A phenylalanine sits on a strand of primosomal replication protein N from Pseudomonadota, close to an isoleucine and a proline, with an aspartate on a nearby helix. This site was the target for a nanobody of 122 residues. All structures and outcomes here were computed rather than measured, with each effect based on a model's assessment of the interface.

Target sequence: MPDNRVVLSGQIVALDPLRFTPAGIPALNLTLGHRSKQVEAGMEREVECEVNVMAMGDLAQQTSRCKIGDGLNVQGFLAKKSRNSSHLVLHANRIELTDSYS

Starting nanobody: QVQLVESGGGLVQPGGSLRLSCAASGFTSSSIVMGWYRQAPGKQRELVARFLTEDHTEYADSVKGRFTISGDNAKNTVYLQMNSLKPEDTAVYYCNAVSYSRYNYGNYKDYWGQGTQVTVSS

The predicted pose of the binder on its target:
């Protein structure tokens, strides 16, 4: 099985209301804002990005209690937003609140 | 065994009210979302309402403002209060429960009650 595992920390910059999929499963969409310093080709660079995150089920319900600005560590996998989209979504299978994000 | 038991259907005049109940049993280790669907003669079954919590519900546009879903997650029971009933609300109403795995949300099952008839007629 090819690996598809992403771990990303950031702050919530957008948080949609909890919704239901057509099958009736709870779902939550949020945007995670990430900023860090990384080493690439032996040189330090600043990295800033916003990543769309989707959670489902109990994870969606639990995460819906968060607020904009909260720090999260998200683990999951990447997939297209839809079959015909070039946009990616991080499908979370684990989300942890962090005490601080800096 | 999973069981869904509906009650509360009947005959009512336009403008009247009915309250449906559905009790689920046999869900000992799963997360579930409960709700109501309806099917009128010659039509496809359609969503009426879903209940996760009092703050997280979903309604069909045709019933918003007239129907209210409520529930008790500890008892796996949901209620549908139907007010201002119209002849167009005449249908068999089915309780639905969707159970899903914590680990694999594509591996879910839905369960259906036997249905209860609601008839809105003069």
């Amino acid at each position: 099985m090819p690996d598809n595992r992403v771990v990303l920390s950031g702050q919530i910059v957008a948080l949609d209301p909890l919704r239901f999929t057509p099958a009736g499963i709870p779902a939550l969409n949020l945007t995670l804002g990430h900023r860090s310093k990384q080493v690439e080709a032996g040189m330090e660079r600043e990295v800033e990005c916003e990543v769309n995150v989707m959670a489902m089920g109990d994870l969606a319900q639990q995460t819906s209690r968060c607020k904009i600005g909260d720090g999260l560590n998200v683990q999951g996998f990447l997939a297209k937003k839809s079959r015909n989209s070039s946009h990616l979504v991080l499908h979370a299978n684990r989300i942890e609140l962090t005490d601080s994000y800096s | 065994q999973v069981q869904l038991v509906e009650s509360g259907g009947g005959l009512v005049q336009p403008g009247g009210s009915l309250r449906l109940s559905c009790a689920a049993s046999g869900f000992t280790s799963s997360s579930i979302v409960m709700g109501w669907y309806r099917q009128a003669p010659g039509k496809q079954r359609e969503l009426v309402a879903r209940f996760l919590t009092e703050d997280h519900t979903e309604y069909a546009d045709s019933v918003k403002g007239r129907f209210t879903i409520s529930g008790d997650n500890a008892k796996n029971t949901v209620y549908l209060q139907m007010n201002s009933l119209k002849p167009e609300d005449t249908a068999v109403y089915y309780c639905n429960a969707v159970s899903y795995s914590r680990y694999n949300y594509g591996n879910y099952k839905d369960y259906w009650g036997q249905g209860t008839q609601v008839t809105v007629s003069s």

Numbering is sequential along each chain, with no antibody scheme, and all mutations were in the nanobody. In the starting model, its Val33, Arg50, Leu52 and Glu58 surrounded the target's Phe20, while CDR3 tyrosines covered the target's Ile25 and its neighbours.

## Round 1: p.Ser31Thr + p.Glu58Leu

Ser31 in CDR1 hydrogen-bonded to the target's Asp58, and the nanobody's Glu58 in CDR2 lay against the target's Phe20. When introduced together, these mutations impaired predicted binding. The complex could not be modelled confidently, and neither change could be singled out. The starting design remained the current lead.

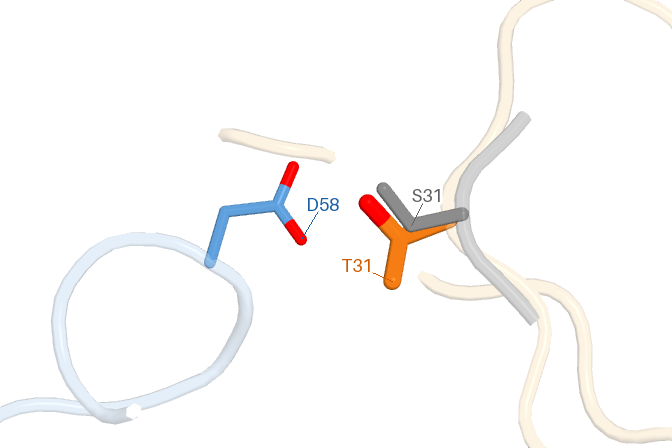
p.Ser31Thr overlaid on the earlier pose near target Asp58, with the old side chain gray, the new one orange and the target blue. The close-ups each come from a single predicted structure, whose polar contacts are dashed; the description keeps to bonds found in a majority of the models.

## Round 2: p.Tyr108Ser

Tyr108 in CDR3 rested on the target's Ala23 and Ile25. The predicted effect on binding was negative. No reliable pose emerged, probably because serine was too small to cover those nonpolar side chains.

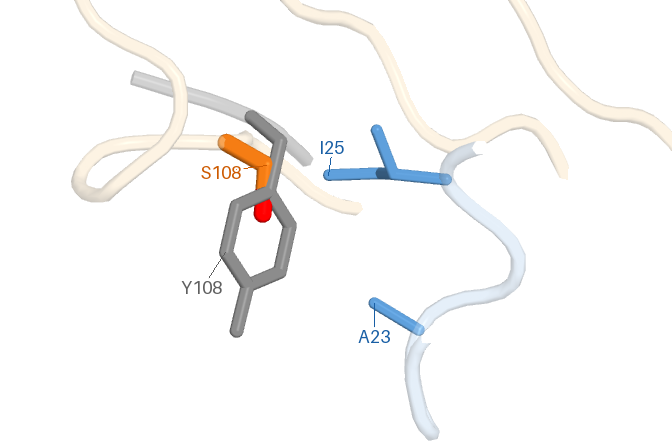
p.Tyr108Ser beside target Ala23 and Ile25.

## Round 3: p.Thr53Asn

Thr53 in CDR2 only grazed the target's Gln61. Bottom line on p.Thr53Asn: improved predicted binding, making this the current lead. Asparagine was just as peripheral, but the nanobody's Tyr105 gained contact with the target's Ile25 and a hydrogen bond to its Met56 backbone. The benefit may have been indirect.

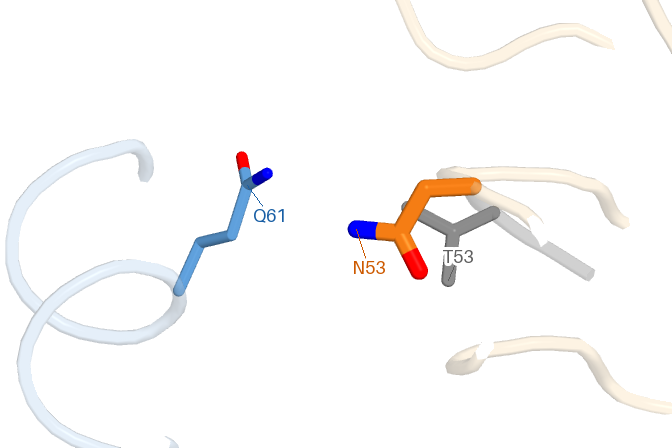
p.Thr53Asn beside target Gln61.

## Round 4: p.Asn53Ser + p.Tyr105Phe

Asn53 brushed the target's Gln61, while Tyr105 in CDR3 covered target Ile25, Met56 and Gly57 and made that backbone bond. In this nanobody, the pair greatly impaired predicted binding and left no dependable pose. Losing the tyrosine hydroxyl may have mattered, but so may losing the asparagine.

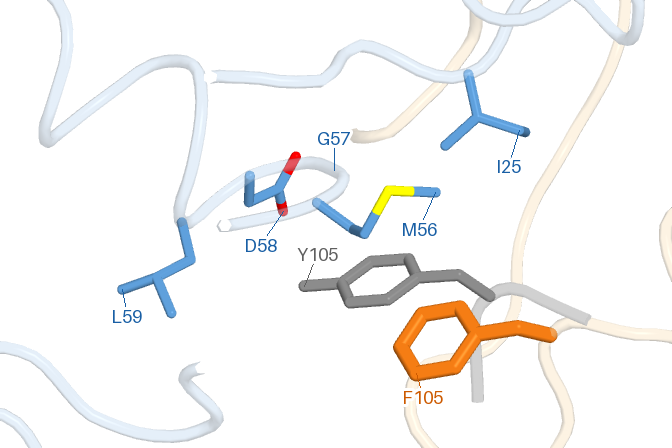
p.Tyr105Phe overlaid on the earlier pose near target Ile25, Met56 and Gly57.

## Round 5: p.His56Phe

His56 in CDR2 leaned on the target's Leu18. The computed effect on binding was roughly neutral, so histidine stayed. Phenylalanine also reached target Arg19, Phe20 and Pro26, but the nanobody's Leu52 lost target Pro26 and its Tyr105 lost target Ile25. Gains and losses apparently cancelled.

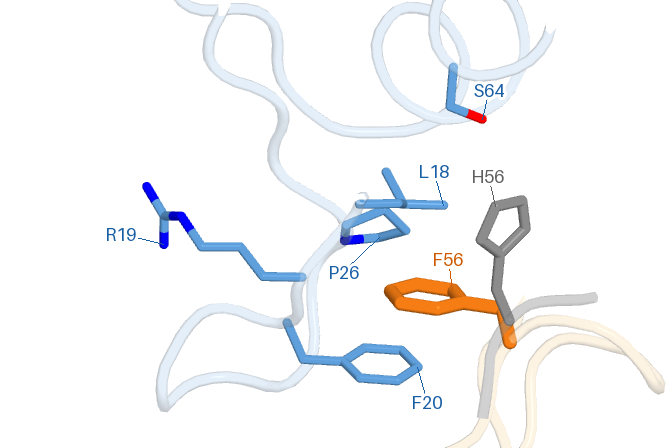
p.His56Phe among target Leu18, Arg19, Phe20, Pro26 and Ser64.

## Round 6: p.Arg50Trp

Arg50 in CDR2 lay along the target's Phe20 and Gly24 and hydrogen-bonded to its Pro22 backbone. The bottom line was far poorer predicted binding, with no credible pose. A rigid tryptophan probably could not match arginine's combination of a flexible stalk and a hydrogen-bonding tip.

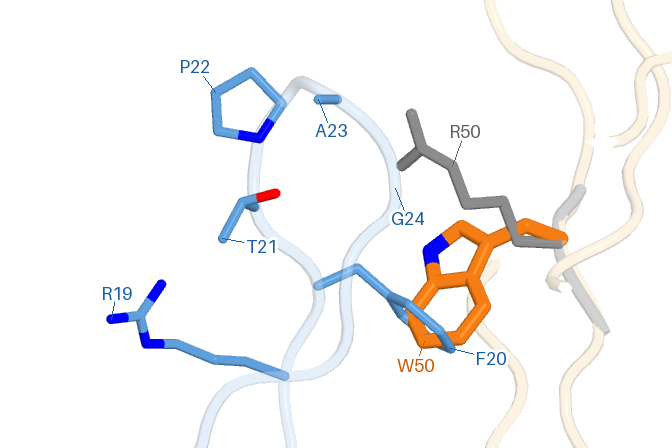
p.Arg50Trp overlaid on the earlier pose near target Phe20, Pro22 and Gly24.

## Round 7: p.Arg102Leu + p.Tyr105Asp

In CDR3, Arg102 formed a salt bridge with the target's Asp58, and Tyr105 covered target Ile25, Met56 and Gly57. Together, these mutations severely impaired modelled binding, and the pose became uncertain. The pair removed a salt bridge and put negative charge on a nonpolar patch, either of which could have been responsible.

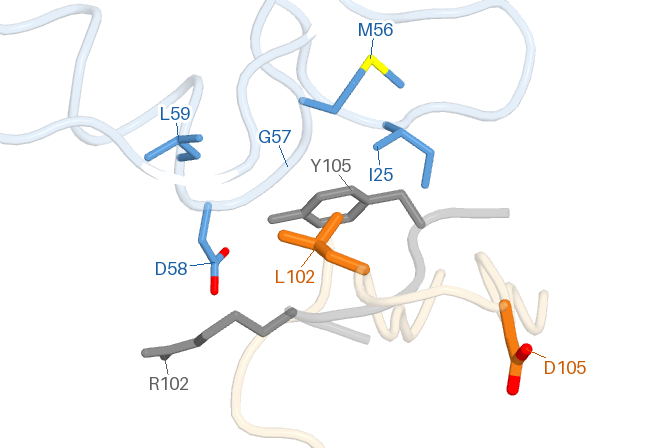
p.Arg102Leu + p.Tyr105Asp overlaid on the earlier pose near target Ile25, Met56 and Asp58.

## Round 8: p.Leu52Met

Leu52 in CDR2 nestled against the target's Phe20, Pro26 and Gln61. The predicted effect on binding was strongly negative, and the nanobody could not be placed reliably. Both residues are hydrophobic, so leucine's branched shape probably mattered.

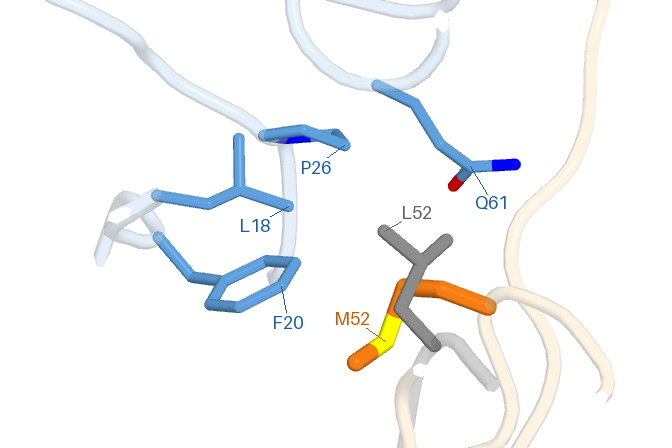
p.Leu52Met among target Leu18, Phe20, Pro26 and Gln61.

## Round 9: p.Ser101Arg

Ser101 in CDR3 had no consistent contact with the target. Bottom line on p.Ser101Arg: better predicted binding, and it was carried forward. Arginine only skimmed the target's Asp58, though their opposite charges may have helped. The nanobody's Arg102 gained a backbone hydrogen bond to that aspartate, its Tyr100 switched from hydrogen bonding to packing there, and its Tyr105 lost target Ile25 and Gly57.

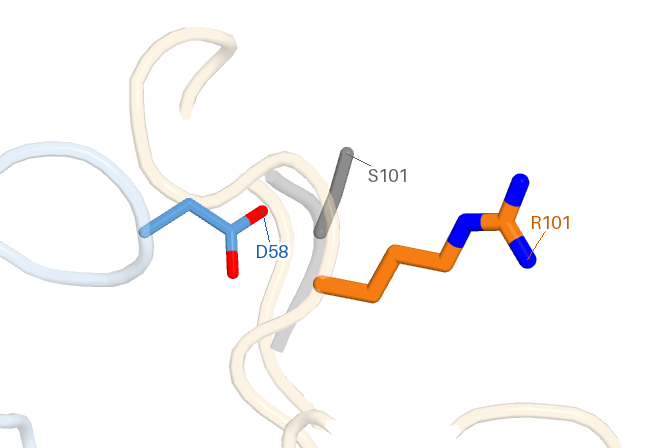
p.Ser101Arg near target Asp58, with the earlier nanobody overlaid on the new pose.

## Round 10: p.Ser31Tyr

Ser31 still hydrogen-bonded to the target's Asp58. When introduced into the current lead, p.Ser31Tyr impaired predicted binding. The ring lay against the aspartate instead, while the nanobody's Tyr100 lost its packing there and Arg102 its backbone bond. Tyrosine seemed to cost more than it supplied in this setting.

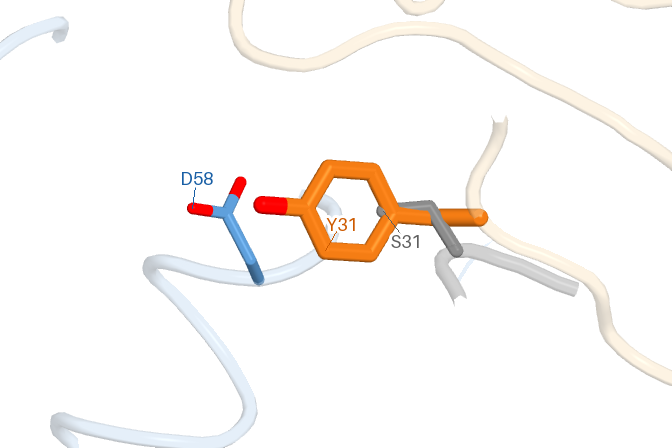
p.Ser31Tyr near target Asp58, with the earlier nanobody overlaid on the new pose.

## Round 11: p.Ser31Tyr + p.Tyr103Asn

Ser31 had its bond to the target's Asp58, and Tyr103 in CDR3 rested on target Ile25 and Met56. The pair's predicted effect on binding was positive, and both mutations entered the current lead.

Tyr31 met the aspartate with the same losses as before, but Asn103 now made a backbone hydrogen bond to it. The nanobody's Tyr105 regained target Ile25, and its His56 packed against and hydrogen-bonded to target Ser64. Comparison with round 10 showed that p.Tyr103Asn made the difference alongside Tyr31, perhaps by letting CDR3 resettle. It was never tested alone.

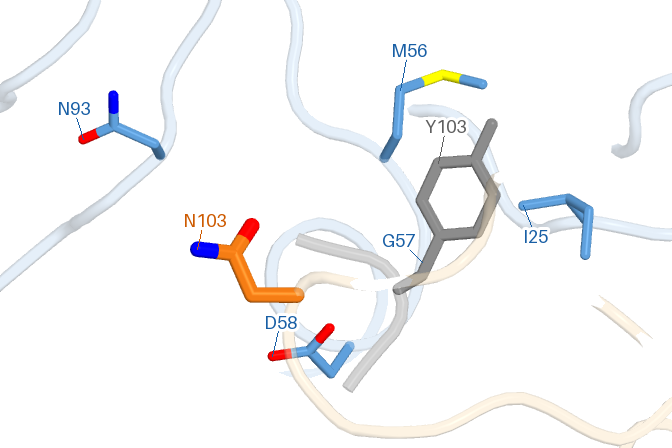
p.Tyr103Asn near target Ile25, Met56 and Asp58.

## Round 12: p.Tyr108Gln

Tyr108 still covered the target's Ala23 and Ile25. The bottom line was much poorer predicted binding, without a trustworthy pose. Glutamine is longer than the serine tried earlier, but neither offers the broad, flat face this spot seemed to need.

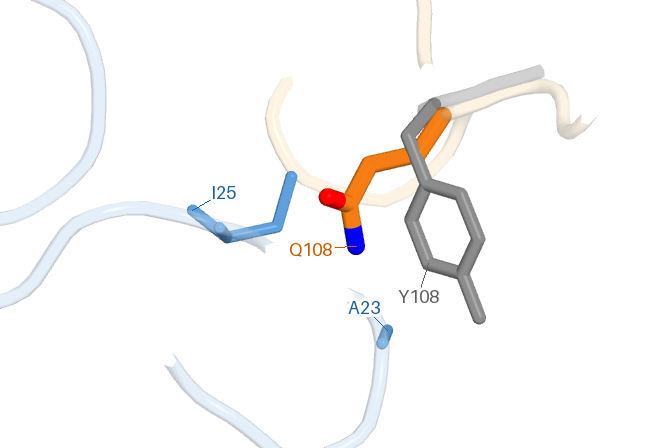
p.Tyr108Gln overlaid on the earlier pose near target Ala23 and Ile25.

## Round 13: p.Tyr31Met

Tyr31 lay against the target's Asp58. In this background, p.Tyr31Met sharply impaired predicted binding. Methionine made only glancing contact with target Asp58 and Gln61. The nanobody's Arg102 gained packing on the aspartate, but its His56 lost packing on target Ser64. A flexible chain probably supported this arrangement less well than a ring.

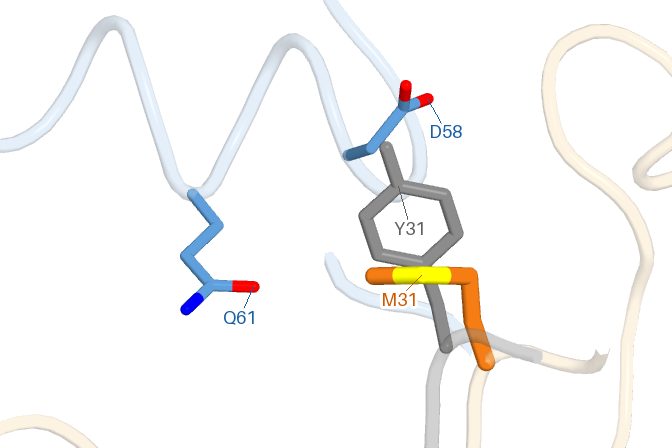
p.Tyr31Met beside target Asp58 and Gln61.

## Round 14: p.Arg50Ser

Arg50 still spanned the target's Phe20, Gly24 and Pro22 backbone. The computed effect on binding was strongly negative, with no convincing pose. Serine can hydrogen-bond, but was presumably too short to reach.

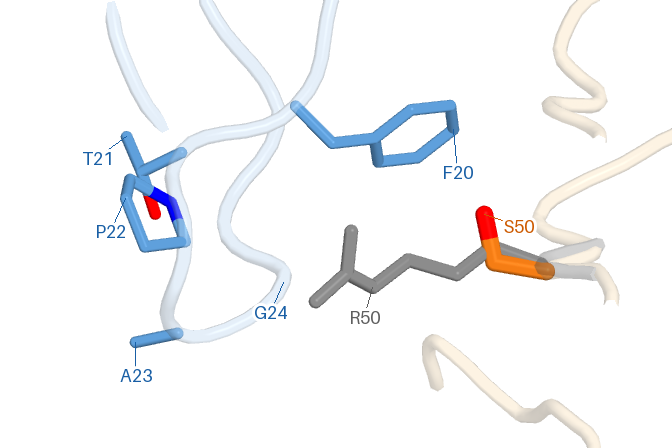
p.Arg50Ser overlaid on the earlier pose near target Phe20, Pro22 and Gly24.

## Round 15: p.Tyr105Trp

Tyr105 sat on the target's Ile25, Met56 and Gly57, by now without its backbone bond. Bottom line on p.Tyr105Trp: improved predicted binding, and the mutation was kept. Tryptophan touched the same residues, so its larger ring system probably covered this nonpolar patch more fully.

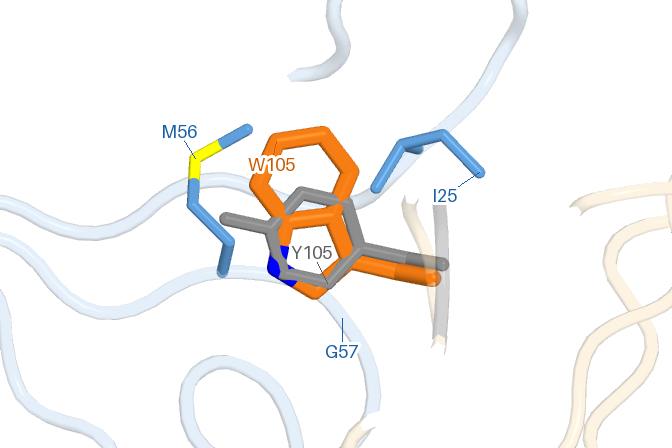
p.Tyr105Trp against target Ile25, Met56 and Gly57.

## Round 16: p.Tyr100Ile

Tyr100 in CDR3 stretched across the target's Ile25, Pro26 and Gly57. When introduced, p.Tyr100Ile greatly impaired predicted binding and left the pose unresolved. Hydrophobicity alone seemed insufficient, perhaps because a flat ring fits better against proline and glycine.

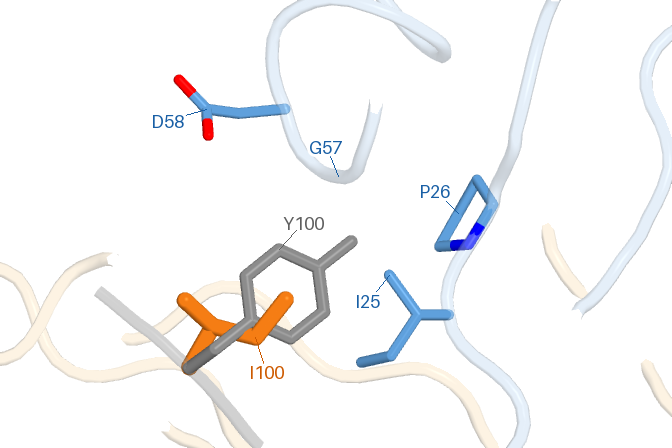
p.Tyr100Ile overlaid on the earlier pose near target Ile25, Pro26 and Gly57.

## Round 17: p.Ile32Arg

Ile32 in CDR1 made no lasting contact with the target. The predicted effect on binding was positive, and this became the current lead. Arginine made no lasting contact either, so the contacts did not explain the gain.

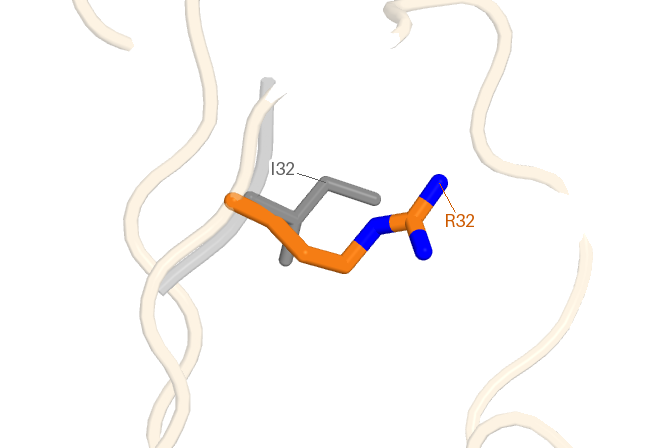
p.Ile32Arg, with no target residue close enough to be drawn.

## Round 18: p.His56Phe

His56 touched the target's Leu18 and, unlike in round 5, hydrogen-bonded to its Ser64. The bottom line this time was poorer predicted binding. Phenylalanine contacted target Leu18, Arg19 and Phe20, while the nanobody's Leu52 lost target Leu18. The once neutral swap probably hurt because there was now a hydrogen bond to lose.

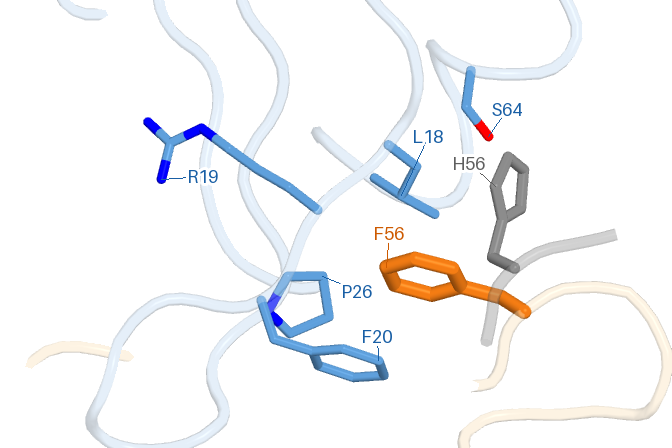
p.His56Phe among target Leu18, Arg19, Phe20 and Ser64.

## Round 19: p.Arg50Asp

Arg50 retained its contacts with the target's Phe20, Gly24 and Pro22 backbone. In this nanobody, p.Arg50Asp severely impaired predicted binding, and no confident model resulted. Like tryptophan and serine, aspartate probably could not combine arginine's reach with hydrogen-bond donation.

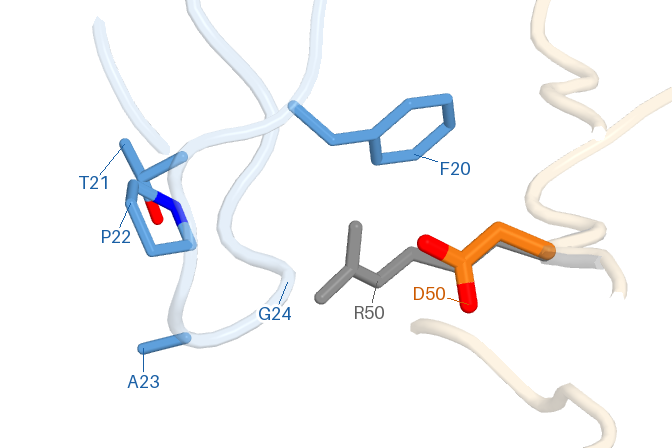
p.Arg50Asp overlaid on the earlier pose near target Phe20, Pro22 and Gly24.

## What this target wants

The best design came from round 17 and carried p.Ser31Tyr + p.Ile32Arg + p.Thr53Asn + p.Ser101Arg + p.Tyr103Asn + p.Tyr105Trp. Its predicted binding was far better than at the start, and its interface was modelled confidently.

Final nanobody: QVQLVESGGGLVQPGGSLRLSCAASGFTSSYRVMGWYRQAPGKQRELVARFLNEDHTEYADSVKGRFTISGDNAKNTVYLQMNSLKPEDTAVYYCNAVSYRRNNWGNYKDYWGQGTQVTVSS

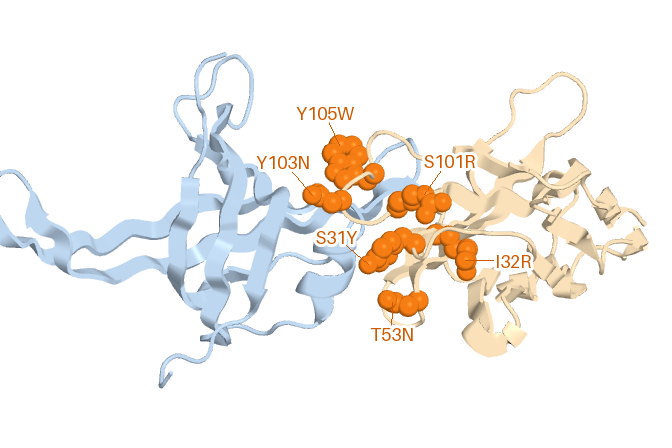
The final complex, with the target pale blue, the nanobody pale orange and side chains that differ from the start as orange spheres.

Around the target's Phe20, the predictions favored the nanobody's long Arg50 bonding to the target backbone and its branched Leu52, flanked by Val33 and Glu58, neither tested alone. Over the target's Ile25, they favored broad aromatic faces from the nanobody's Tyr100, Trp105 and Tyr108.

At the target's Asp58, they favored the nanobody's Tyr31 paired with Asn103, whose backbone supplied a hydrogen bond, and Arg101 nearby. Its His56 was preferred once it reached target Ser64, while Arg32 and Asn53 helped for less clear reasons.

The predictions argued against replacing the nanobody's Arg50, removing the rings at its positions 100 and 108, putting methionine at 31 or 52, or adding Tyr31 without Asn103.